# Design review: a nanobody against a Cupriavidus DUF2622 protein

The site on this DUF2622 domain-containing protein from an unclassified Cupriavidus poses a problem of mixed chemistry. Its helices set small and aliphatic side chains beside lysine, glutamate and glutamine, so a binder must cover nonpolar surface without leaving polar groups buried and unpaired.

Target sequence: MQYLVRVTIHNGTGEEYAALHKQMEAISFHRYVRDGSTGKYSVLPDATYIGERAEDGGSIRDAVSRIAATCAPAKAAPEVFVTLSSGTWWSGLRQAA

Starting nanobody: QVQLVESGGGSVQAGGSLRLSCAASGSSVKDMAMGWYRQAPGKQRELVAAILDNDLTFYADFVKGRFTISRDNAKNTVYLQMNSLKPEDTAVYYCKAVKFDDGDYGIILSYWGQGTQVTVSS

Predicted structure:
Amino acid sequence: MQYLVRVTIHNGTGEEYAALHKQMEAISFHRYVRDGSTGKYSVLPDATYIGERAEDGGSIRDAVSRIAATCAPAKAAPEVFVTLSSGTWWSGLRQAA
Amino acid sequence: QVQLVESGGGSVQAGGSLRLSCAASGSSVKDMAMGWYRQAPGKQRELVAAILDNDLTFYADFVKGRFTISRDNAKNTVYLQMNSLKPEDTAVYYCKAVKFDDGDYGIILSYWGQGTQVTVSS
């Protein structure tokens, strides 16, 4: 199943978000999308991630919440939103290197 | 430049055990988020287990408590202990490391090993 995940760390610093991006990548949640027609990658905005996982959405939410809290332990509980994706459309995204 | 070398794969009967090793060089495993992935013929590469900087661990649902990921900082090595192996666990297993770029912590770099074959017979 393809999931889209959006995270907000309250008053999050660049270092806290960088740690989040790193940890999400390590569990197959990518901050980029591939254009099926060109094969090129575009960077998702803010802390938005997309990934293929077999687990249910509640399990994904709980895992991401733990990761985000660990990245910013002195901050309020992170905001985590998880939804199934059946298709993606975008504009204005920065092209990944 | 990070290099990852997997070992410990092989053939085993169903119900058996294997321990995979991923030896890293070029960076310390304590500074990287590490993971094991697998790819069976005709399938996409899928996450098996991950161990993060703070030793927080994650497992795919199909693991069902059978596998354990661990890190040995002194040996600069990450392990996957695989117990109660099933024929459906047959795949090439890859180690992945994720770290910050040395010059720009906003850049995330990923490194892959060459893989080790695991074959589980009925």

All structures and outcomes here reflect a prediction model's reading of the interface, and none is a laboratory measurement. Residues are numbered sequentially along each chain, not by an antibody scheme. Every edit is to the nanobody, and each mutant is built from and compared with the incumbent, the best design so far.

## 1. Positions 53, 96 and 105

The first mutant changes aspartate 53 to tryptophan, lysine 96 to aspartate and tyrosine 105 to arginine, and comes out far behind in the prediction. It has no reliable pose. In the incumbent, Asp53 in CDR2 forms a salt bridge with target Lys22, Lys96 in CDR3 forms another with target Glu25, and Tyr105, also in CDR3, rests on the start of that helix. Removing both charge pairs probably costs heavily, though no edit is isolated.

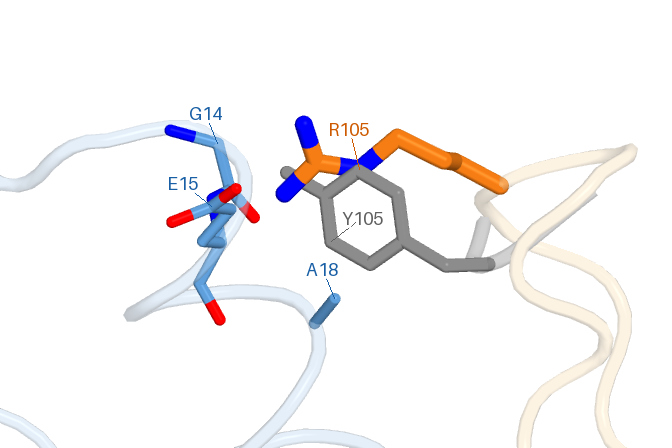
Tyrosine 105 to arginine, overlaid on the incumbent's pose near target Gly14, Glu15 and Ala18, with the old side chain gray, the new one orange and target residues blue. Each close-up shows one of several predicted models, with close polar atoms joined by dashes; a bond that most other predictions lack is treated as absent in the text.

## 2. Positions 52, 105 and 108

Changing leucine 52 to isoleucine, tyrosine 105 to glutamate and isoleucine 108 to aspartate puts this mutant behind. Ile52 in CDR2 keeps leucine's contacts with target Gln23 and Ile67. Glu105 leaves the helix and only grazes target Val43 and Arg94, while Asp108 in CDR3 loses isoleucine's packing on target Lys22 and Glu25. The new acids, placed near target glutamates, are the likelier cause.

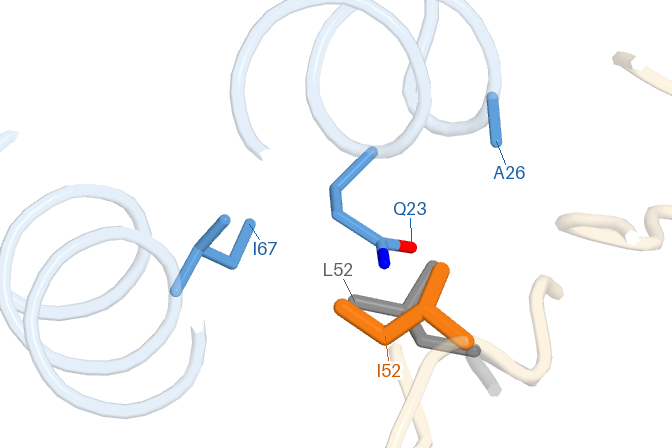
Leucine 52 to isoleucine beside target Gln23, Ala26 and Ile67.

## 3. Positions 58, 105 and 108

Phenylalanine 58 to asparagine, tyrosine 105 to alanine and isoleucine 108 to methionine together land far behind, without a dependable pose. Phe58 in CDR2 covers target Ile27 and Ala63, a nonpolar patch that an amide probably suits poorly. The two CDR3 edits also alter packing residues and may share the blame.

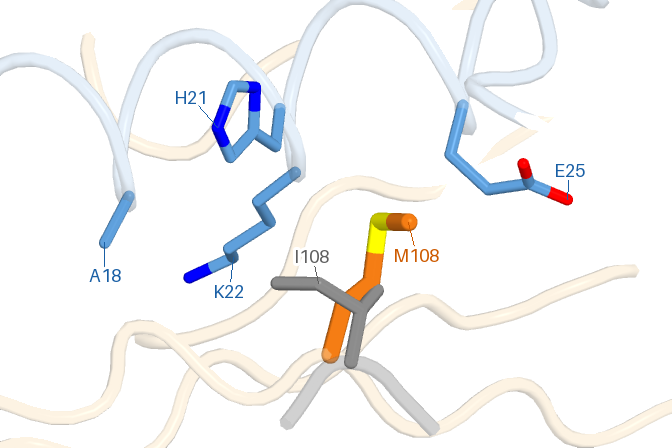
Isoleucine 108 to methionine, overlaid on the incumbent's pose near target His21, Lys22 and Glu25.

## 4. Position 98

Valine 98 to asparagine alone falls far behind in the prediction, and no convincing complex forms. Val98 in CDR3 sits against target Lys22, Glu25 and Ala26. Despite the charges, it probably meets mostly side-chain carbons there, which offer an amide little compensation for leaving water.

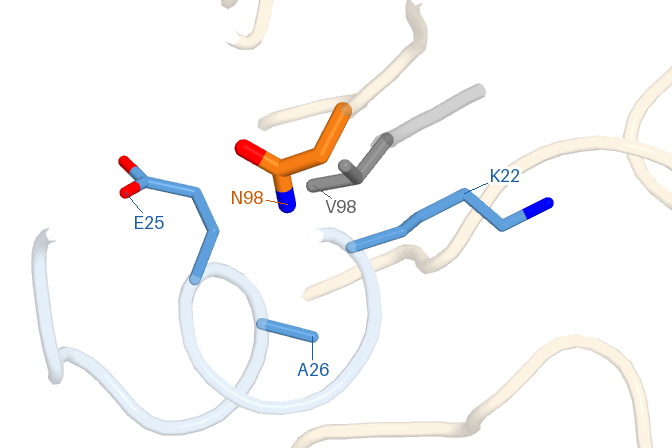
Valine 98 to asparagine beside target Lys22, Glu25 and Ala26.

## 5. Position 58

Phenylalanine 58 to leucine comes out ahead and becomes the incumbent. Leucine keeps target Ile27 and Ala63 and adds Ile67, suggesting that a branched aliphatic group fits between the helices better than a flat ring. Elsewhere, the nanobody gains hydrogen bonds from Tyr37 to the target's Ser28 backbone and from its Thr57 backbone to target Arg66. It loses the Asp61 backbone bond to target Glu55 and the Tyr105 contact with target Ala18.

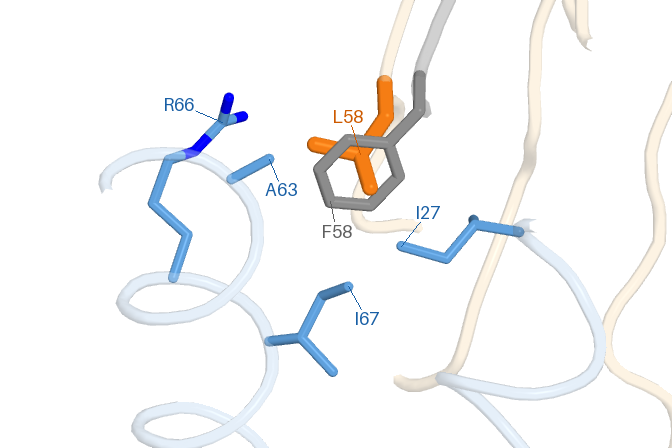
Phenylalanine 58 to leucine among target Ile27, Ala63, Arg66 and Ile67.

## 6. Position 53

With aspartate 53 to proline, the mutant drops far behind and cannot be placed with confidence. Asp53 pairs with target Lys22 and makes a backbone hydrogen bond to target Gln23. Proline has neither a charge nor a backbone NH, and it constrains the loop, any of which could explain the loss.

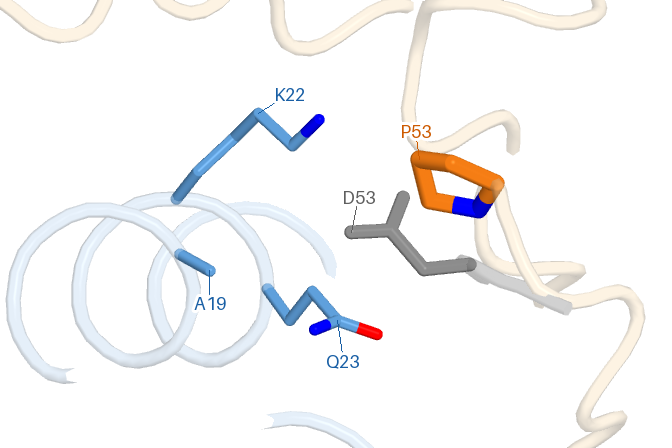
Aspartate 53 to proline, overlaid on the incumbent's pose near target Ala19, Lys22 and Gln23.

## 7. Position 100

Phenylalanine 100 to asparagine moves ahead in the prediction and is carried forward. This CDR3 residue still packs on target Ala18 and Lys22, and now hydrogen-bonds to the Ala18 backbone. The amide apparently pays its way by finding a partner. The nanobody's Ala33 gains packing on target Lys22 and its Tyr105 on target Glu15, while the Asp61 bond returns and the Thr57 bond disappears.

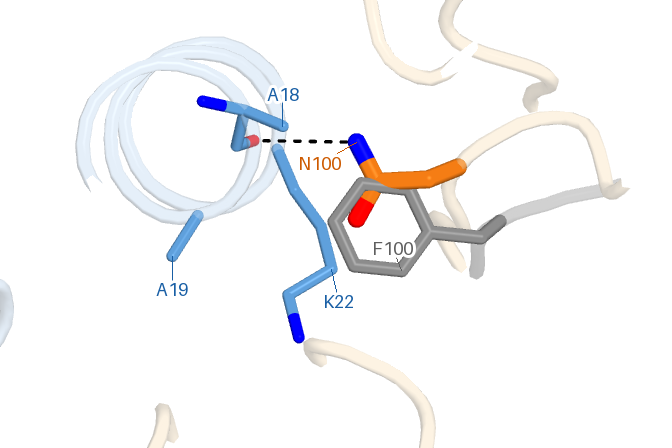
Phenylalanine 100 to asparagine beside target Ala18, Ala19 and Lys22.

## 8. Positions 53, 56 and 98

Aspartate 53 to arginine, leucine 56 to aspartate and valine 98 to arginine leave the mutant far behind, with no settled pose. Both arginines replace residues touching target Lys22, inviting repulsion. Asp56 replaces a CDR2 leucine that covers target Arg66 and Ile67. Each edit is plausibly harmful, but their shares are unknown.

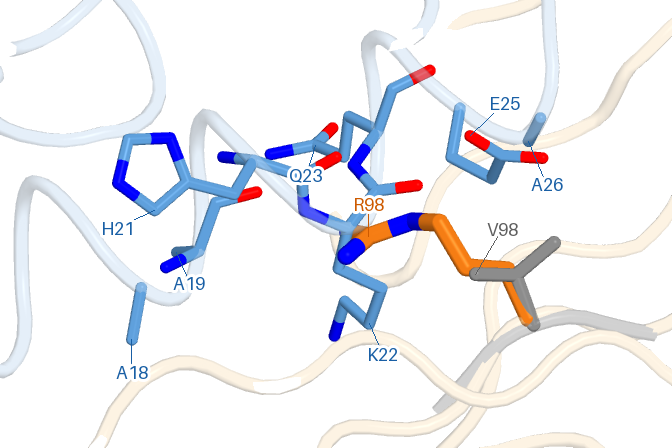
Valine 98 to arginine, overlaid on the incumbent's pose near target Lys22, Glu25 and Ala26.

## 9. Position 58

Leucine 58 to lysine finishes far behind, lacking a trustworthy pose. Leucine lies on target Ile27, Ala63 and Ile67, so lysine probably brings a charge into a nonpolar patch, with target Arg53 and Arg66 nearby.

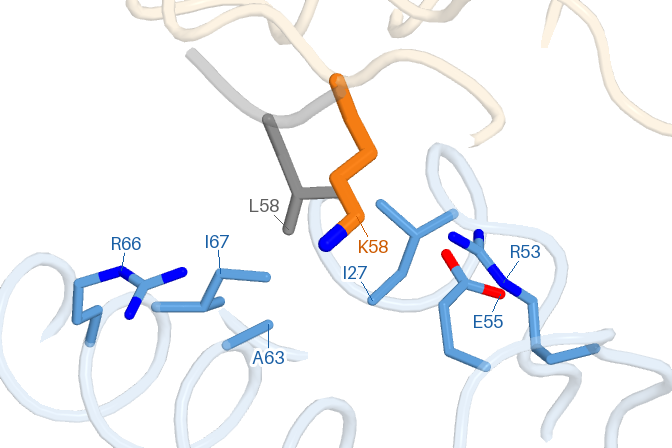
Leucine 58 to lysine near target Ile27, Arg53, Ala63, Arg66 and Ile67.

## 10. Position 108

Isoleucine 108 to tyrosine comes out behind in the prediction. Tyrosine retains the packing on target His21, Lys22 and Glu25 and adds hydrogen bonds to Glu25 and the target's Arg31 backbone. However, the nanobody's Tyr105 loses target Glu15 and Ala18, and its Asp61 loses the bond to target Glu55. The larger ring may gain local contacts by unseating others.

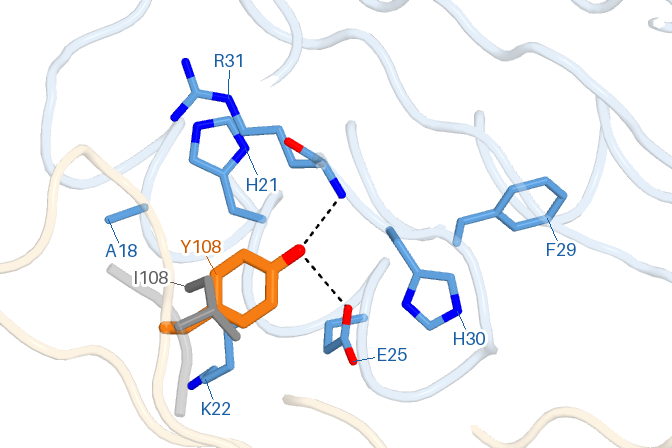
Isoleucine 108 to tyrosine beside target His21, Lys22, Glu25 and Arg31.

## 11. Position 106

Glycine 106 to tryptophan runs about level with the incumbent and is not kept. Glycine, in CDR3, hardly reaches target Arg31, whereas tryptophan lies against target Gly14, Tyr17 and His21. The contacts do not explain why this extra packing brings no gain.

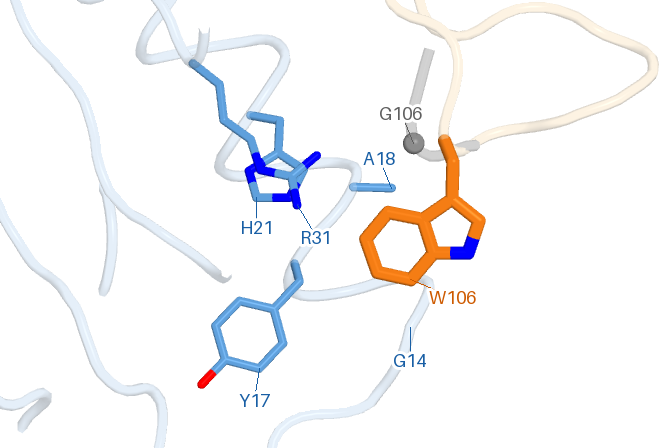
Glycine 106 to tryptophan beside target Gly14, Tyr17 and His21.

## 12. Position 33

The prediction puts alanine 33 to proline behind. This CDR1 residue keeps target Lys22 and adds Gln23. The nanobody's Lys96 gains packing on target Glu25, but its Leu56 loses target Arg66. These shifts offer no clear explanation, though proline may strain the backbone.

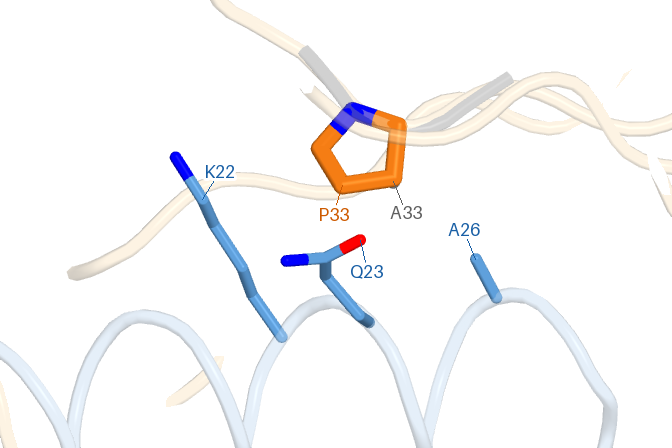
Alanine 33 to proline beside target Lys22, Gln23 and Ala26.

## 13. Positions 33, 50 and 52

A mutant combining alanine 33 to isoleucine, alanine 50 to valine and leucine 52 to lysine trails far behind, and its placement is unreliable. Leu52 covers target Gln23, Ile27 and Ile67, a largely nonpolar seat for a charge. Enlarging Ala33 against target Lys22, and Ala50 near target Ala26 and Ile27, may add crowding.

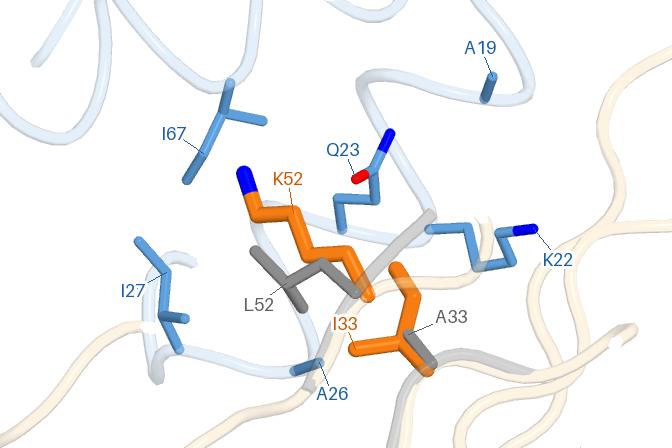
Leucine 52 to lysine and alanine 33 to isoleucine, overlaid on the incumbent's pose near target Lys22, Gln23, Ile27 and Ile67.

## 14. Position 98

Valine 98 to phenylalanine comes out far behind. The ring touches target Glu25 and Ala26 but loses Lys22. Although the nanobody's Asp31 backbone gains a bond to that lysine, its Tyr37 loses its bonds to target Ser28 and its Leu52 leaves target Ile27. Taken with the asparagine result, this suggests the position needs a side chain both compact and nonpolar.

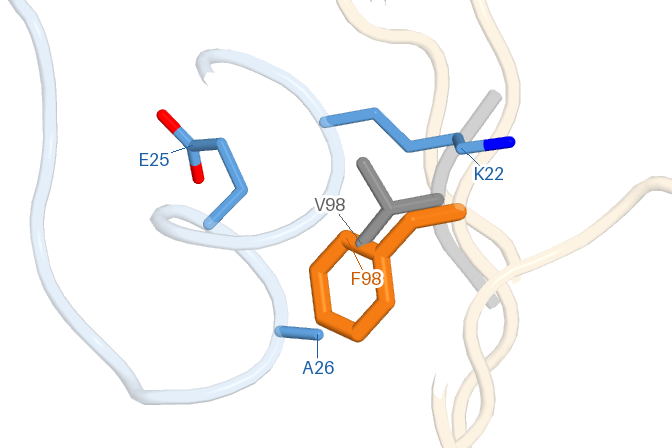
Valine 98 to phenylalanine beside target Lys22, Glu25 and Ala26.

## 15. Position 57

Threonine 57 to alanine is essentially tied in the prediction, so the incumbent stays. Either CDR2 residue only brushes target Arg66, which fits a peripheral role. A hydrogen bond from the nanobody's Ser110 to target Glu25 disappears without evident cost.

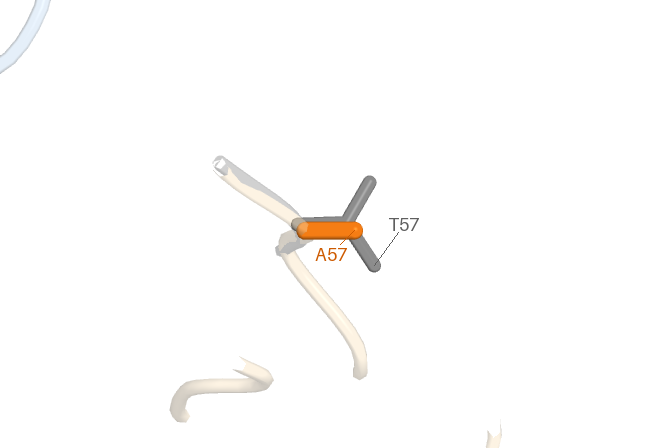
Threonine 57 to alanine, with no target residue near enough to draw.

## 16. Position 50

Alanine 50 to valine, now on its own, falls behind. Valine in CDR2 presses on target Ala26 and Ile27, which alanine only skims, and the nanobody's Asn54 gains a bond to target Thr70. But Ala33 loses target Lys22, Leu52 loses target Ile27, and Tyr37 loses the target's Ser28 backbone. The extra methyl groups seem to wedge neighbouring contacts apart.

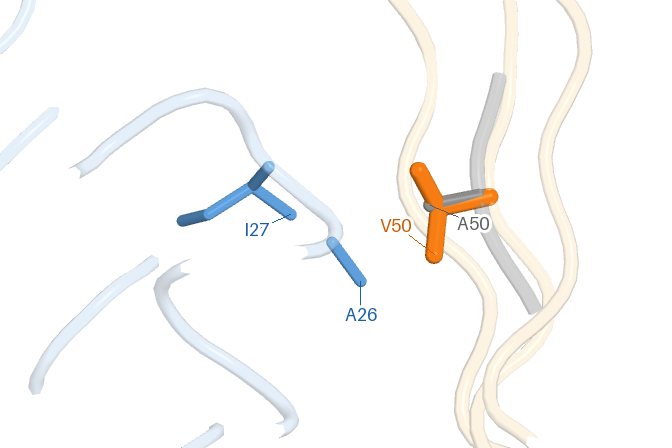
Alanine 50 to valine beside target Ala26 and Ile27.

## 17. Positions 105, 106 and 108

Tyrosine 105 to proline, glycine 106 to glutamine and isoleucine 108 to valine come out ahead in the prediction, and all are kept. Pro105 gives up target Glu15 and scarcely meets Ala18. Gln106 hydrogen-bonds to target His21 and the Gly14 backbone, while Val108 retains target His21, Lys22 and Glu25. The new bonds, a stiffer loop or the smaller valine could each contribute, and none is isolated.

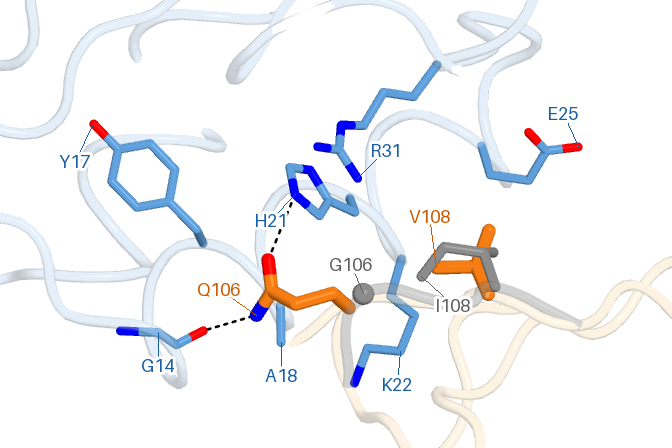
Isoleucine 108 to valine and glycine 106 to glutamine near target Gly14, His21, Lys22 and Glu25.

## 18. Positions 52, 53 and 98

Leucine 52 to glutamine, aspartate 53 to proline and valine 98 to isoleucine end up far behind, with no credible pose. Pro53 again removes the salt bridge to target Lys22, and its earlier result suggests it is enough to explain this one. The effects of a polar Gln52 on target Ile27 and Ile67, or a larger Ile98 beside target Ala26, cannot be separated.

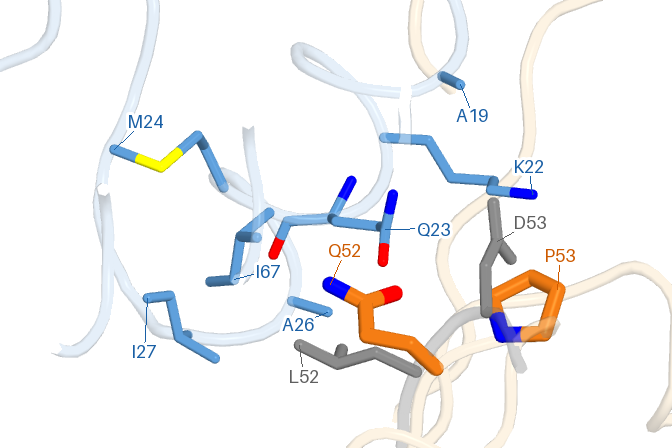
Leucine 52 to glutamine and aspartate 53 to proline, overlaid on the incumbent's pose near target Lys22, Gln23, Ile27 and Ile67.

## What this target wants

Mutant 17 is the best design, far ahead of the start in the prediction and with a confidently modelled interface. It carries Leu58, Asn100, Pro105, Gln106 and Val108.

Final nanobody: QVQLVESGGGSVQAGGSLRLSCAASGSSVKDMAMGWYRQAPGKQRELVAAILDNDLTLYADFVKGRFTISRDNAKNTVYLQMNSLKPEDTAVYYCKAVKNDDGDPQIVLSYWGQGTQVTVSS

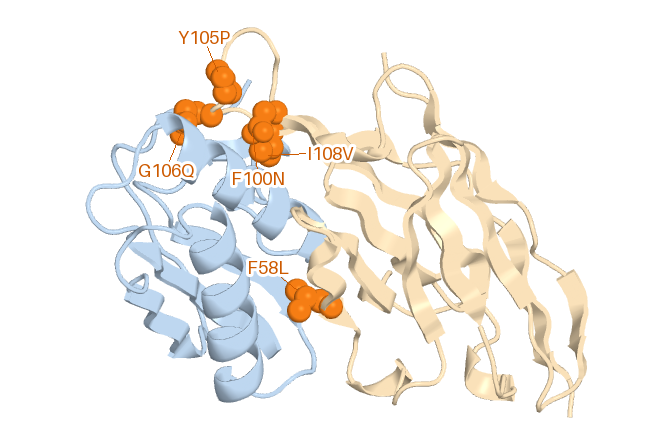
The whole final complex, with the target pale blue, the nanobody pale orange and side chains that differ from the start as orange spheres.

The predictions favor aliphatic cover for the target's Ile27, Ala63 and Ile67 patch, supplied by the nanobody's Leu52, Leu56 and Leu58. Along the target's Gly14 to Ile27 helix, they favor compact nonpolar residues at nanobody positions 98 and 108, with alanine retained at 33 and 50.

The favored polar groups have specific partners. The nanobody's Asp53 and Lys96 pair with target Lys22 and Glu25, although only Asp53 is tested alone. Its framework Tyr37, never edited, bonds to target Ser28 and the Ala26 backbone. Asn100 and Gln106 reach the early turns of the helix, with the evidence for Gln106 coming only from a combined edit.

The predictions argue against a charge at nanobody position 58, an amide or a ring at 98, proline at 33 or 53, and added bulk at 50 or 108. They favor new contacts that leave the existing ones seated.